Q: What is the target, and how are the outcomes judged?

A: It is the pentacotripeptide-repeat region of a PRORP domain-containing protein from Pentapetalae, a stack of short helices joined by loops. The complexes and the verdicts on binding are all computed; none is measured in the laboratory.

Q: These are the two starting chains. Where on the target does the binder sit?
Target: MLEKGPEPNLISYSCLIDGYFKSQNLENAFELYEELLNRKISPNIVCYSILTDGLCKRGLMTEASLAFHCAKDRRLVPDVIAYAILILGYCKVGNVVEGQMWYERMLRDGIVPDDVMKTTIVEPYLKRD
Starting binder: MNEIQKWLASAQTEEEAERRFEEGQRRFMEAYERGELSERELAFNLLKNRVYFYAVMDRLARQ

The predicted pose of the binder on its target:
């Protein structure tokens, strides 16, 4: 249960959502996300990315990609981490082909990988040749 | 600058990566408490550090 200060904020919800996913309490994570929307706290790309990451860690890749698309439908601009979550998620469940497709989509959308993404995700999973 | 993530990515053992990840998270929380990060910047940096931590741990486990 969220500790009540003067007003709940995005950090509080993000931390609790992340914690519920880590403890495999998926139902509570989604309930808290719905509470965030009901309070008219506008989710930003980071909040959607925390949701997407939790889904990926559970192997729910269809749901994870839907969460990403929902963020875009709300006119949020995905950043490098939003793409990295999906790419890593697909690679970890063994679907490197889909991970590669998401990496190519990232590049088409004008998002450039940073050096850390290159060494920790791109080179280990996506390198061809 | 990705100093904390670069430090994390250079870890050569899982134990080292875990320590660096935890230190990074603590440093971001302290920076927020000092007013050096906005709420949004804190959430972004905590998430970014965690995503790269997972990537590093997976890489080290595959070695």
């Amino acid at each position: 249960m969220l500790e009540k200060g003067p007003e709940p904020n995005l950090i509080s919800y993000s931390c609790l959502i992340d914690g519920y996913f880590k403890s495999q309490n998926l139902e509570n994570a989604f309930e808290l996300y719905e509470e965030l929307l009901n309070r008219k706290i506008s989710p930003n790309i980071v909040c959607y990315s925390i949701l997407t990451d939790g889904l990926c860690k559970r192997g729910l890749m269809t749901e994870a990609s839907l969460a990403f698309h929902c963020a875009k439908d709300r006119r949020l601009v995905p950043d490098v981490i939003a793409y990295a979550i999906l790419i890593l998620g697909y690679c970890k469940v063994g679907n490197v082909v889909e991970g590669q497709m998401w990496y190519e989509r990232m590049l088409r959308d004008g998002i450039v990988p940073d050096d850390v993404m290159k060494t920790t995700i791109v080179e280990p999973y996506l390198k061809r040749d | 600058m990705n100093e904390i993530q670069k430090w994390l990515a250079s870890a050569q053992t899982e134990e080292e990566a875990e320590r660096r990840f935890e230190e990074g998270q603590r440093r971001f929380m302290e920076a927020y408490e000092r007013g050096e990060l906005s709420e949004r910047e804190l959430a972004f940096n905590l998430l970014k550090n965690r995503v790269y931590f997972y990537a590093v741990m997976d890489r080290l486990a595959r070695q």

A: The binder's third helix lies along the target's helices, with a small contribution from its first helix. The site has a greasy strip, including the target's Ile11, Val46, Ile50, Ile81, Ile85, Leu88, Val116 and Ile121. Charged residues flank it: Asp18, Asp53 and Asp114 are acidic, Lys22, Lys57 and Lys92 basic. Pro124 and Tyr125 lie in a loop at one end.

Q: The first trial puts isoleucine in place of Glu39 and proline in place of Lys48, both on the binder's third helix. Glu39 rests against the target's Asn9 and Ile11; Lys48 lies on Ile81 and forms a salt bridge with Asp114. Is the target predicted to be bound less tightly after these changes?

A: Yes, less tightly, so the template stays. The model no longer places the binder reliably, leaving no new contacts to read. Proline disrupts helices and cannot replace lysine's charge, a likely problem, but the two changes are not separated.

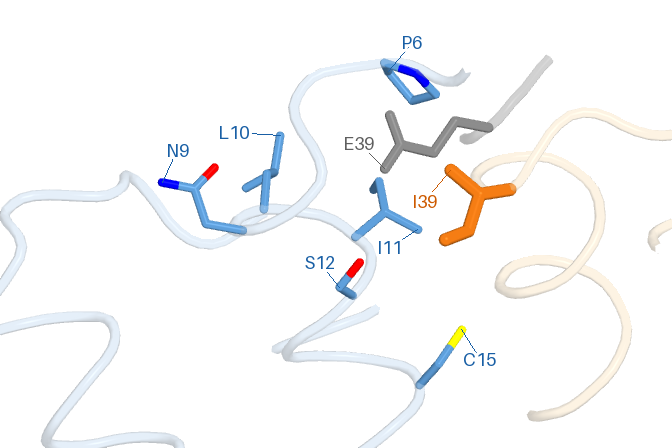
Isoleucine in place of the binder's Glu39 (old side chain gray, new orange), near the target's Asn9 and Ile11 (blue). These views use one predicted model apiece and draw its polar contacts as dashes; the text follows the consensus of the predictions, so the two can differ.

Q: Now three changes to the template: glutamate in place of Arg40, serine in place of Arg50 and glutamate in place of Val51. Arg40 only brushes the target's Asn44. Arg50 pairs with Asp18 but also lies against Lys22, a like charge. Val51 sits on Ile85. What happens to predicted affinity?

A: Predicted affinity falls, and the template is kept. The binding pose becomes uncertain. Serine cannot keep Arg50's charge pairing, and glutamate puts a charge where valine met a greasy residue; either could contribute, as could the change at Arg40.

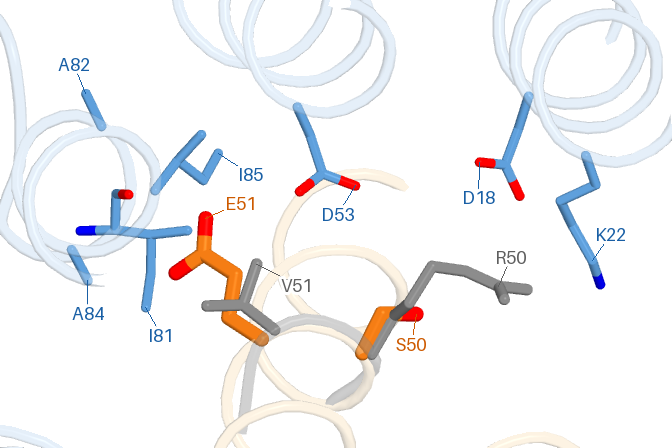
Serine in place of Arg50 and glutamate in place of Val51, laid onto the earlier pose near the target's Asp18, Lys22 and Ile85.

Q: In another trial, leucine takes the place of Ala55 and glycine that of Arg59. Ala55 fits against the target's Leu88, Thr120 and Ile121, while Arg59 covers Pro124. Would this variant be a stronger or a weaker candidate for binding the target?

A: Weaker, by the prediction; the template stands. No dependable pose emerges. Leucine may be too bulky for alanine's place, and glycine gives up arginine's side chain, but the trial cannot apportion the loss.

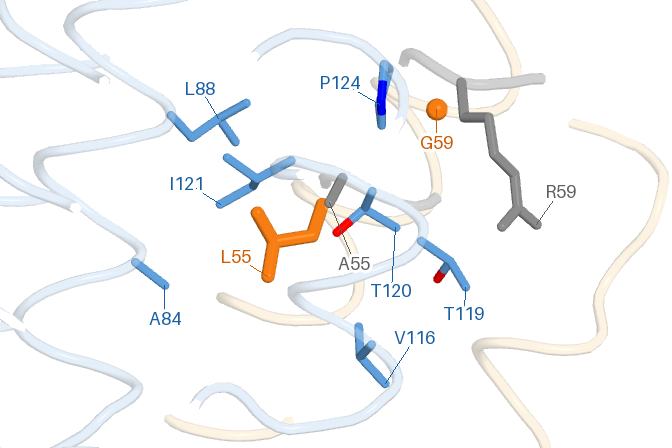
Leucine in place of Ala55 and glycine in place of Arg59, with the target's Leu88, Thr120, Ile121 and Pro124.

Q: Next, aspartate in place of Glu39, leucine in place of Arg40 and serine in place of Lys48. The old residues touch Asn9 and Ile11, lightly Asn44, and Ile81 with Asp114, respectively. Is binding predicted to be less tight?

A: Yes, less tight, so nothing is carried forward. The complex again lacks a trustworthy arrangement. Serine is short and uncharged, so losing lysine's pairing with Asp114 is one plausible cause among three changes.

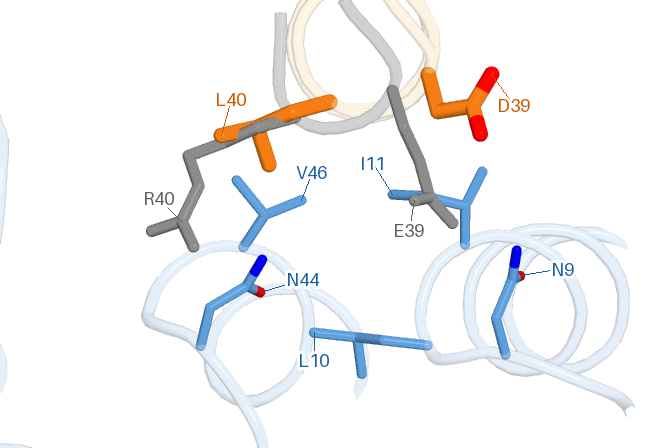
Aspartate in place of Glu39 and leucine in place of Arg40, near the target's Asn9, Ile11 and Asn44.

Q: Consider histidine in place of Leu47 together with arginine in place of Lys48. Leu47 is buried among the target's Val46, Ser49, Ile50, Ile81 and Ile85; Lys48 has its contacts with Ile81 and Asp114. How does predicted affinity respond?

A: Predicted affinity drops, and the template does not move. The model cannot settle on a pose. Arginine preserves lysine's positive charge, whereas histidine is more polar than leucine in mostly greasy surroundings, so the change at Leu47 is the likelier suspect, though not proven.

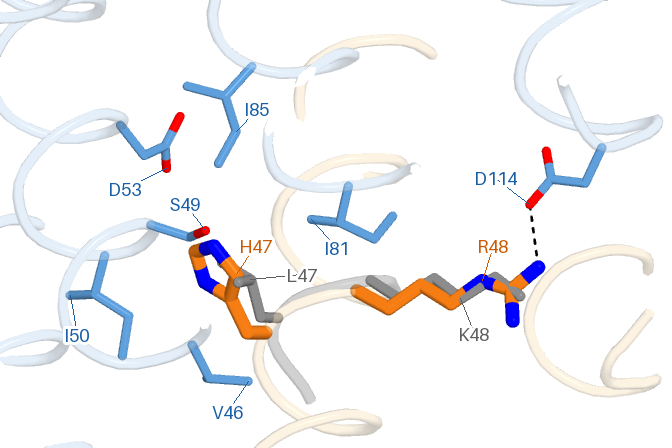
Histidine in place of Leu47 and arginine in place of Lys48, with the target's Ile50, Ile81, Ile85 and Asp114.

Q: This trial pairs phenylalanine in place of Gln5, on the first helix, with glutamate in place of Ala43. Gln5 lies on the target's Val116, and Ala43 just grazes Val46. Is the variant a stronger or a weaker candidate?

A: Neither; it is predicted to be about equivalent, and the template is retained. Phe5 still covers Val116, and Glu43 gains a hydrogen bond to Ser14. That extra bond brings no visible net benefit, and the contacts do not say why.

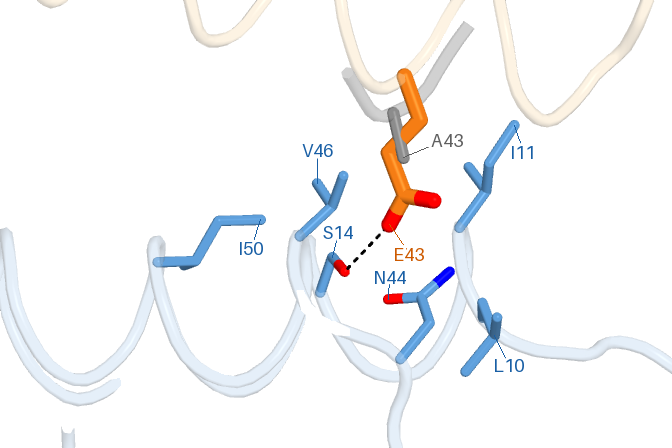
Glutamate in place of Ala43, near the target's Ser14, Asn44 and Val46.

Q: What if histidine replaces Lys48 and tryptophan replaces Arg59? Lys48 still pairs with Asp114 and touches Ile81, and Arg59 lies on Pro124. Does the model expect looser binding?

A: Yes, looser binding, and the template remains. The pose is not well defined. Histidine is shorter than lysine and often uncharged, which may weaken the pairing with Asp114, but tryptophan's bulk could matter as well.

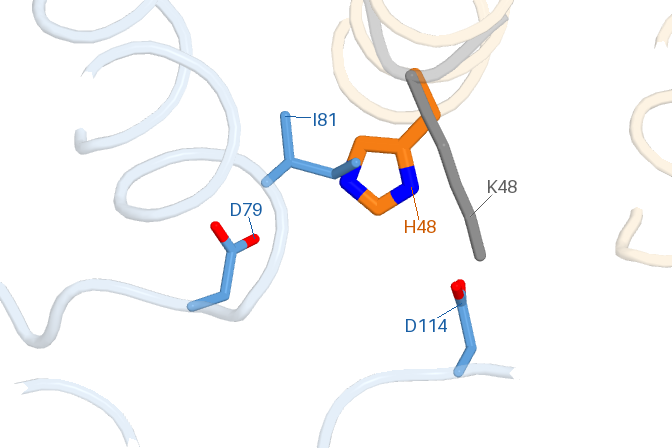
Histidine in place of Lys48, near the target's Asp79, Ile81 and Asp114.

Q: Here is a single change: phenylalanine in place of Tyr52. The tyrosine packs against the target's Ile81, Val116 and Met117 and hydrogen-bonds to Asp114. What is the effect on predicted affinity?

A: Predicted affinity declines, so Tyr52 stays in the template. The modelled placement loses its certainty. Phenylalanine keeps the ring but lacks the hydroxyl, so the lost hydrogen bond to Asp114 is the natural inference.

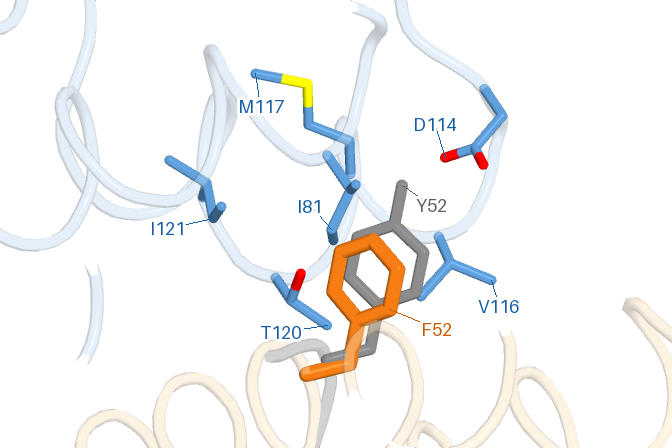
Phenylalanine in place of Tyr52, with the target's Ile81, Asp114, Val116 and Met117.

Q: Another single change puts aspartate in place of Tyr54, which rests on the target's Lys57. Would that make a stronger or a weaker candidate?

A: Stronger, and by a large predicted margin; aspartate at 54 joins the template. Asp54 forms a salt bridge with Lys57, despite lying near the like-charged Asp53. Tyr52 also comes to rest on Asp114. Opposite charges meeting at Lys57 probably suit this spot better than a ring lying on it.

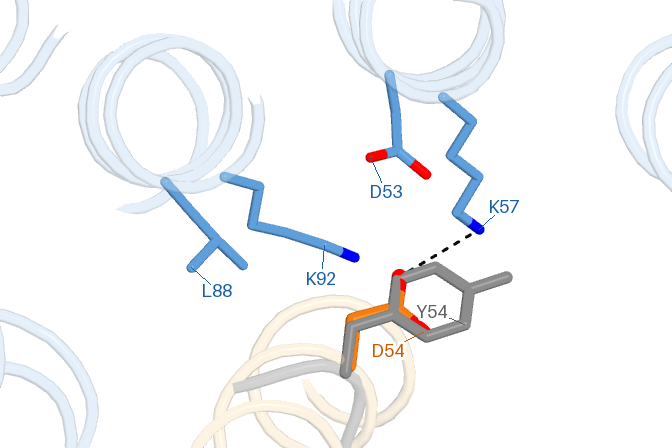
Aspartate in place of Tyr54, near the target's Asp53 and Lys57.

Q: On that new template, phenylalanine replaces Gln5, tyrosine replaces Phe44 and arginine replaces Lys48. Gln5 touches Val116, Phe44 packs on Val46 and Ile81, and Lys48 contacts Ile81 and Asp114. Is the target predicted to be held less tightly?

A: No, more tightly, and all three changes enter the template. Phe5 stays on Val116, Tyr44 keeps both old contacts and adds Asp79, and Arg48 keeps lysine's packing and salt bridge. Tyr52 no longer packs on Asp114. Tyrosine's ring with a polar end may suit a place between greasy residues and Asp79, but the gain belongs to the trio.

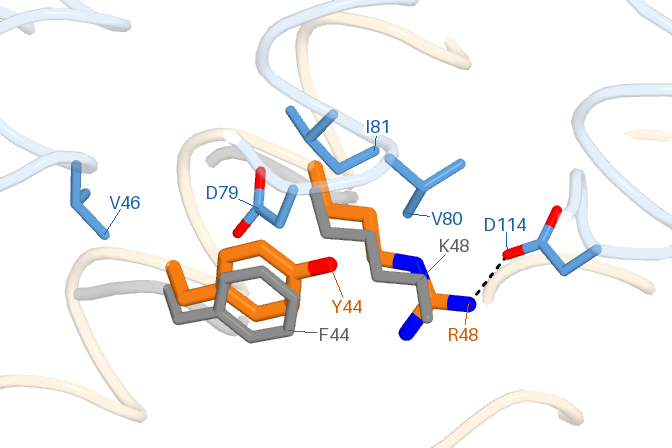
Tyrosine in place of Phe44 and arginine in place of Lys48, with the target's Val46, Asp79, Ile81 and Asp114.

Q: Now tyrosine in place of Leu47, which in the current template packs on the target's Ser49, Ile50, Ile81 and Ile85. How does predicted affinity change?

A: Predicted affinity falls steeply, and leucine is kept. Yet Tyr47 retains those four contacts, adds Val46 and hydrogen-bonds to the backbone of Ser49. Val51 gains Ile81, while Ala55 loses Ile121. The contacts do not explain so large a loss; tyrosine's bulk may strain the fit.

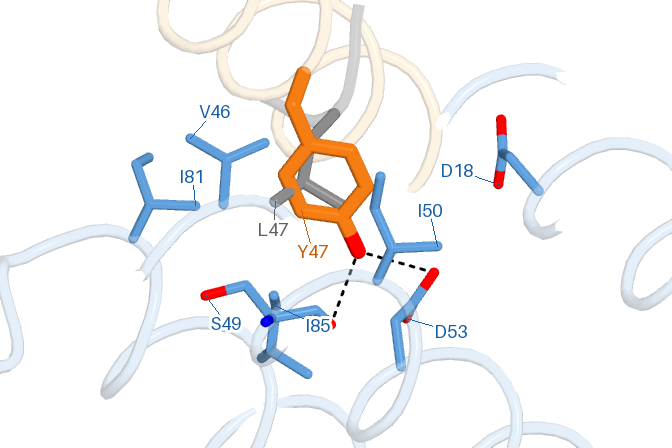
Tyrosine in place of Leu47, near the target's Val46, Ser49, Ile50, Ile81 and Ile85.

Q: This trial brings methionine in place of Leu46, which has no steady contact with the target, and histidine in place of Asp54, which has its salt bridge to Lys57. Stronger or weaker?

A: Much weaker, according to the prediction, so both old residues stay. Met46 merely skims Asp18. His54 packs on Lys57 and hydrogen-bonds to it, while the binder's Asp58 exchanges its hydrogen bond to Tyr125 for a salt bridge with Lys92. Losing aspartate's negative charge opposite Lys57 is a likely factor, though Met46 came along with it.

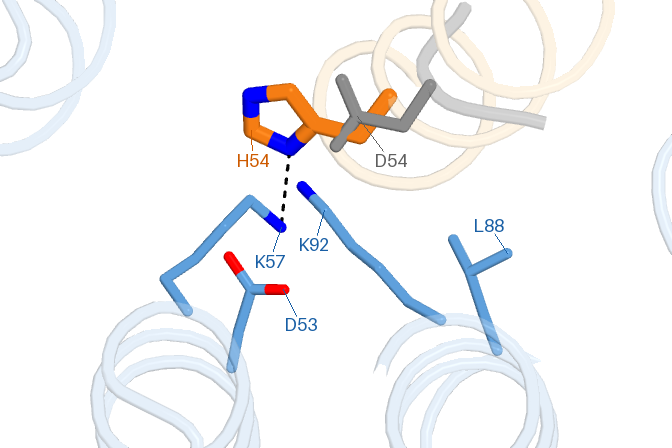
Histidine in place of Asp54, near the target's Asp53, Lys57 and Lys92.

Q: Back at Leu47, still on Ser49, Ile50, Ile81 and Ile85, the change is now to isoleucine. Is weaker binding predicted?

A: Yes, weaker, and the template keeps its leucine. Ile47 holds on to Ile50 and Ile81 and meets Asp53, but loses Ser49 and Ile85. The two side chains are equally greasy, so their different shape probably accounts for the poorer coverage.

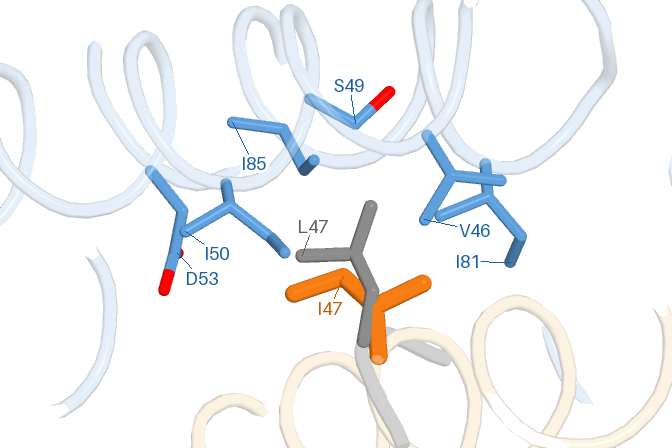
Isoleucine in place of Leu47, near the target's Ser49, Ile50, Asp53, Ile81 and Ile85.

Q: Next come histidine in place of Lys6, on the first helix, and lysine in place of Arg48. Lys6 barely reaches the target's Asp115 and Val116; Arg48 packs on Ile81 and pairs with Asp114. Where does predicted affinity go?

A: Predicted affinity rises, and both changes are carried forward. His6 now packs on Val116, Lys48 makes the same contacts as Arg48, and the binder's Arg59 gains a hydrogen bond to the backbone of Thr119. The fuller contact at Val116 may help, but the trial does not isolate either change.

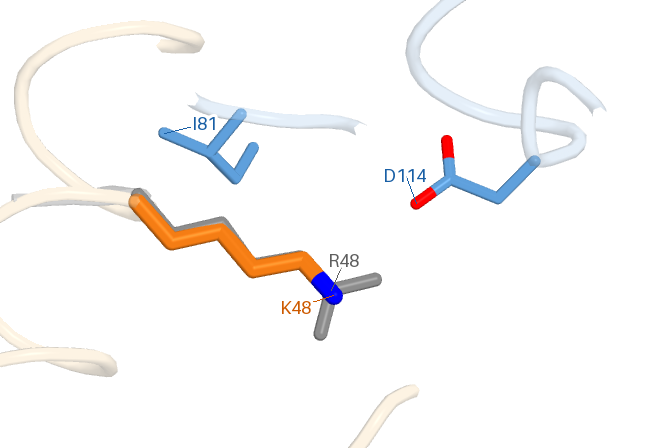
Lysine in place of Arg48, near the target's Ile81 and Asp114.

Q: Asparagine now replaces Tyr52, and serine replaces Arg59. Tyr52 touches Ile81, Val116 and Met117 and hydrogen-bonds to Asp114; Arg59 packs on Pro124 and bonds to the backbone of Thr119. Is this a stronger or a weaker candidate?

A: Far weaker, it is predicted, so the template holds. Asn52 reaches only Val116, and Ser59 has no lasting contact. Ala9 moves onto Val116 as Phe5 and His6 leave it, Asp58 packs on Tyr125, and Leu47 loses Ile85. Two small side chains in place of two large ones plausibly leave the surface poorly covered, with the blame shared.

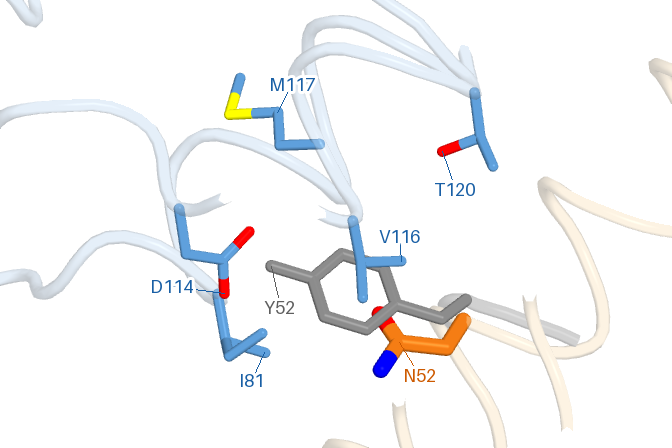
Asparagine in place of Tyr52, near the target's Ile81, Asp114, Val116 and Met117.

Q: Suppose isoleucine alone replaces Tyr52, with the same four partners at stake. Is the target expected to be bound less tightly?

A: Yes, less tightly, and the tyrosine remains. Ile52 keeps Val116 but loses Ile81, Met117 and Asp114. Nearby, Ala55 loses Ile121, Val56 loses Thr120, and Arg59 loses its bond to Thr119. A greasy side chain alone, without ring or hydroxyl, seems not to be enough here.

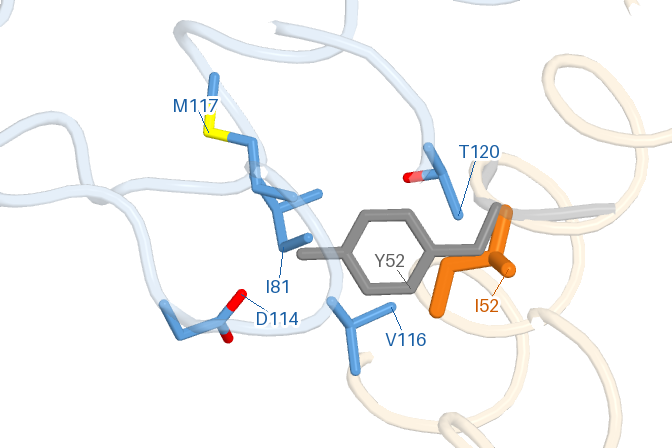
Isoleucine in place of Tyr52, near the target's Ile81, Asp114, Val116 and Met117.

Q: What follows from arginine in place of Glu39 and phenylalanine in place of Arg62? Glu39 lies on the target's Ile11, Arg62 on Tyr125.

A: Predicted affinity decreases, and neither change is adopted. Arg39 still covers Ile11, but Phe62 hardly meets Tyr125. Asp58 swaps its bond to Tyr125 for a salt bridge with Lys92, and Arg59 loses Thr119. The weakened hold around the end loop may explain the result, though the changes are not separated.

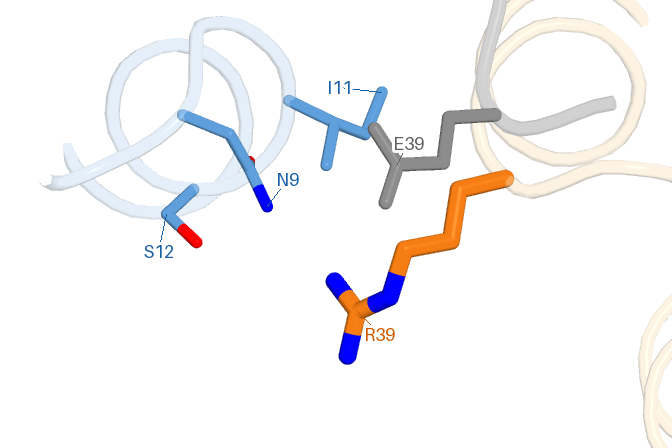
Arginine in place of Glu39, near the target's Asn9, Ile11 and Ser12.

Q: Tyrosine in place of Leu42 is the sole change in this trial. Leu42 has no steady contact in the present template. Stronger or weaker?

A: Neither; the prediction is essentially level, and the template is unchanged. Tyr42 finds no steady contact either, which fits a position that contributes little directly.

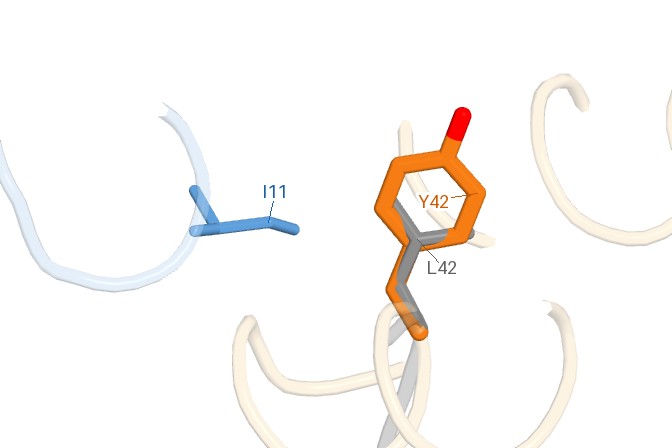
Tyrosine in place of Leu42, near the target's Ile11.

Q: And valine in place of Arg40, which lightly touches the target's Asn44, Ile45 and Val46? Is binding predicted to loosen?

A: Yes, it loosens, and the arginine stays. Val40 still brushes Asn44 and Val46 but not Ile45, while Tyr44 gains a hydrogen bond to Asp79. Such small differences do not clearly explain the loss; valine's shorter, uncharged side chain is one possibility.

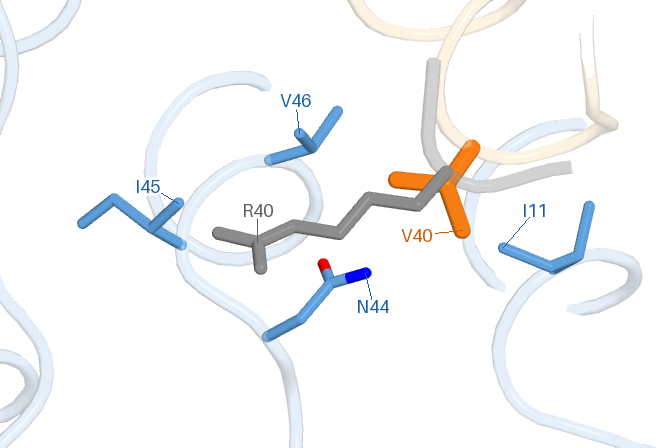
Valine in place of Arg40, near the target's Asn44, Ile45 and Val46.

Q: Which design is best overall?

A: The template from the trial that introduced His6 and restored Lys48. It differs from the start by Phe5, His6, Tyr44 and Asp54, and is predicted to bind far better.
Best design: MNEIFHWLASAQTEEEAERRFEEGQRRFMEAYERGELSERELAYNLLKNRVYFDAVMDRLARQ

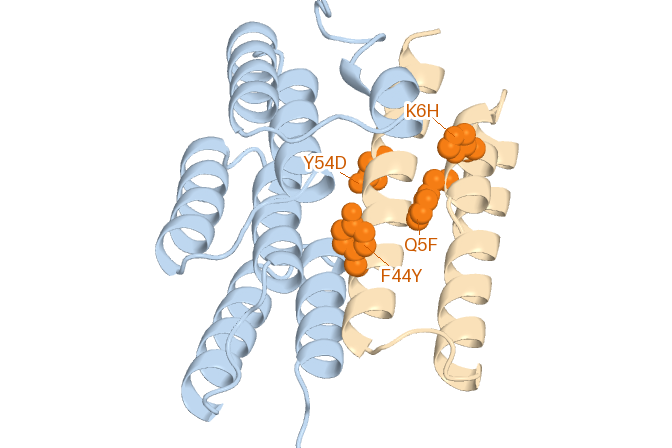
The whole final complex, target pale blue and binder pale orange, with the side chains that differ from the start as orange spheres.

Q: What, then, does this target want from a binder?

A: The predictions favor a third helix that sets greasy and charged side chains against matching neighbors. Leucine at 47 suits the pocket around Ile50, Ile81 and Ile85: isoleucine and tyrosine alone both do worse, as does histidine alongside another change. Tyrosine at 52 is favored for both its ring and its hydroxyl, since phenylalanine, isoleucine and, in a pair, asparagine all lose ground.

Aspartate at 54, opposite Lys57, is the clearest single gain. At 48, a long, positive side chain suits Asp114; lysine and arginine both appear in improved designs, while proline, serine and histidine appear only in weaker combinations. Arginine at 40 is worth keeping, though its contacts do not show why.

Other lessons are more tentative. Phe5 and His6 cover Val116, and Tyr44 spans Val46 and Ile81, but each arrived in company. Ala55, Arg59 and Arg62 also look worth preserving near the end loop, on evidence from combined changes only. What to avoid is a charge facing the greasy strip, a helix breaker in the third helix, or the loss of a charge partner; and extra contacts alone do not guarantee a better prediction, as tyrosine at 47 shows.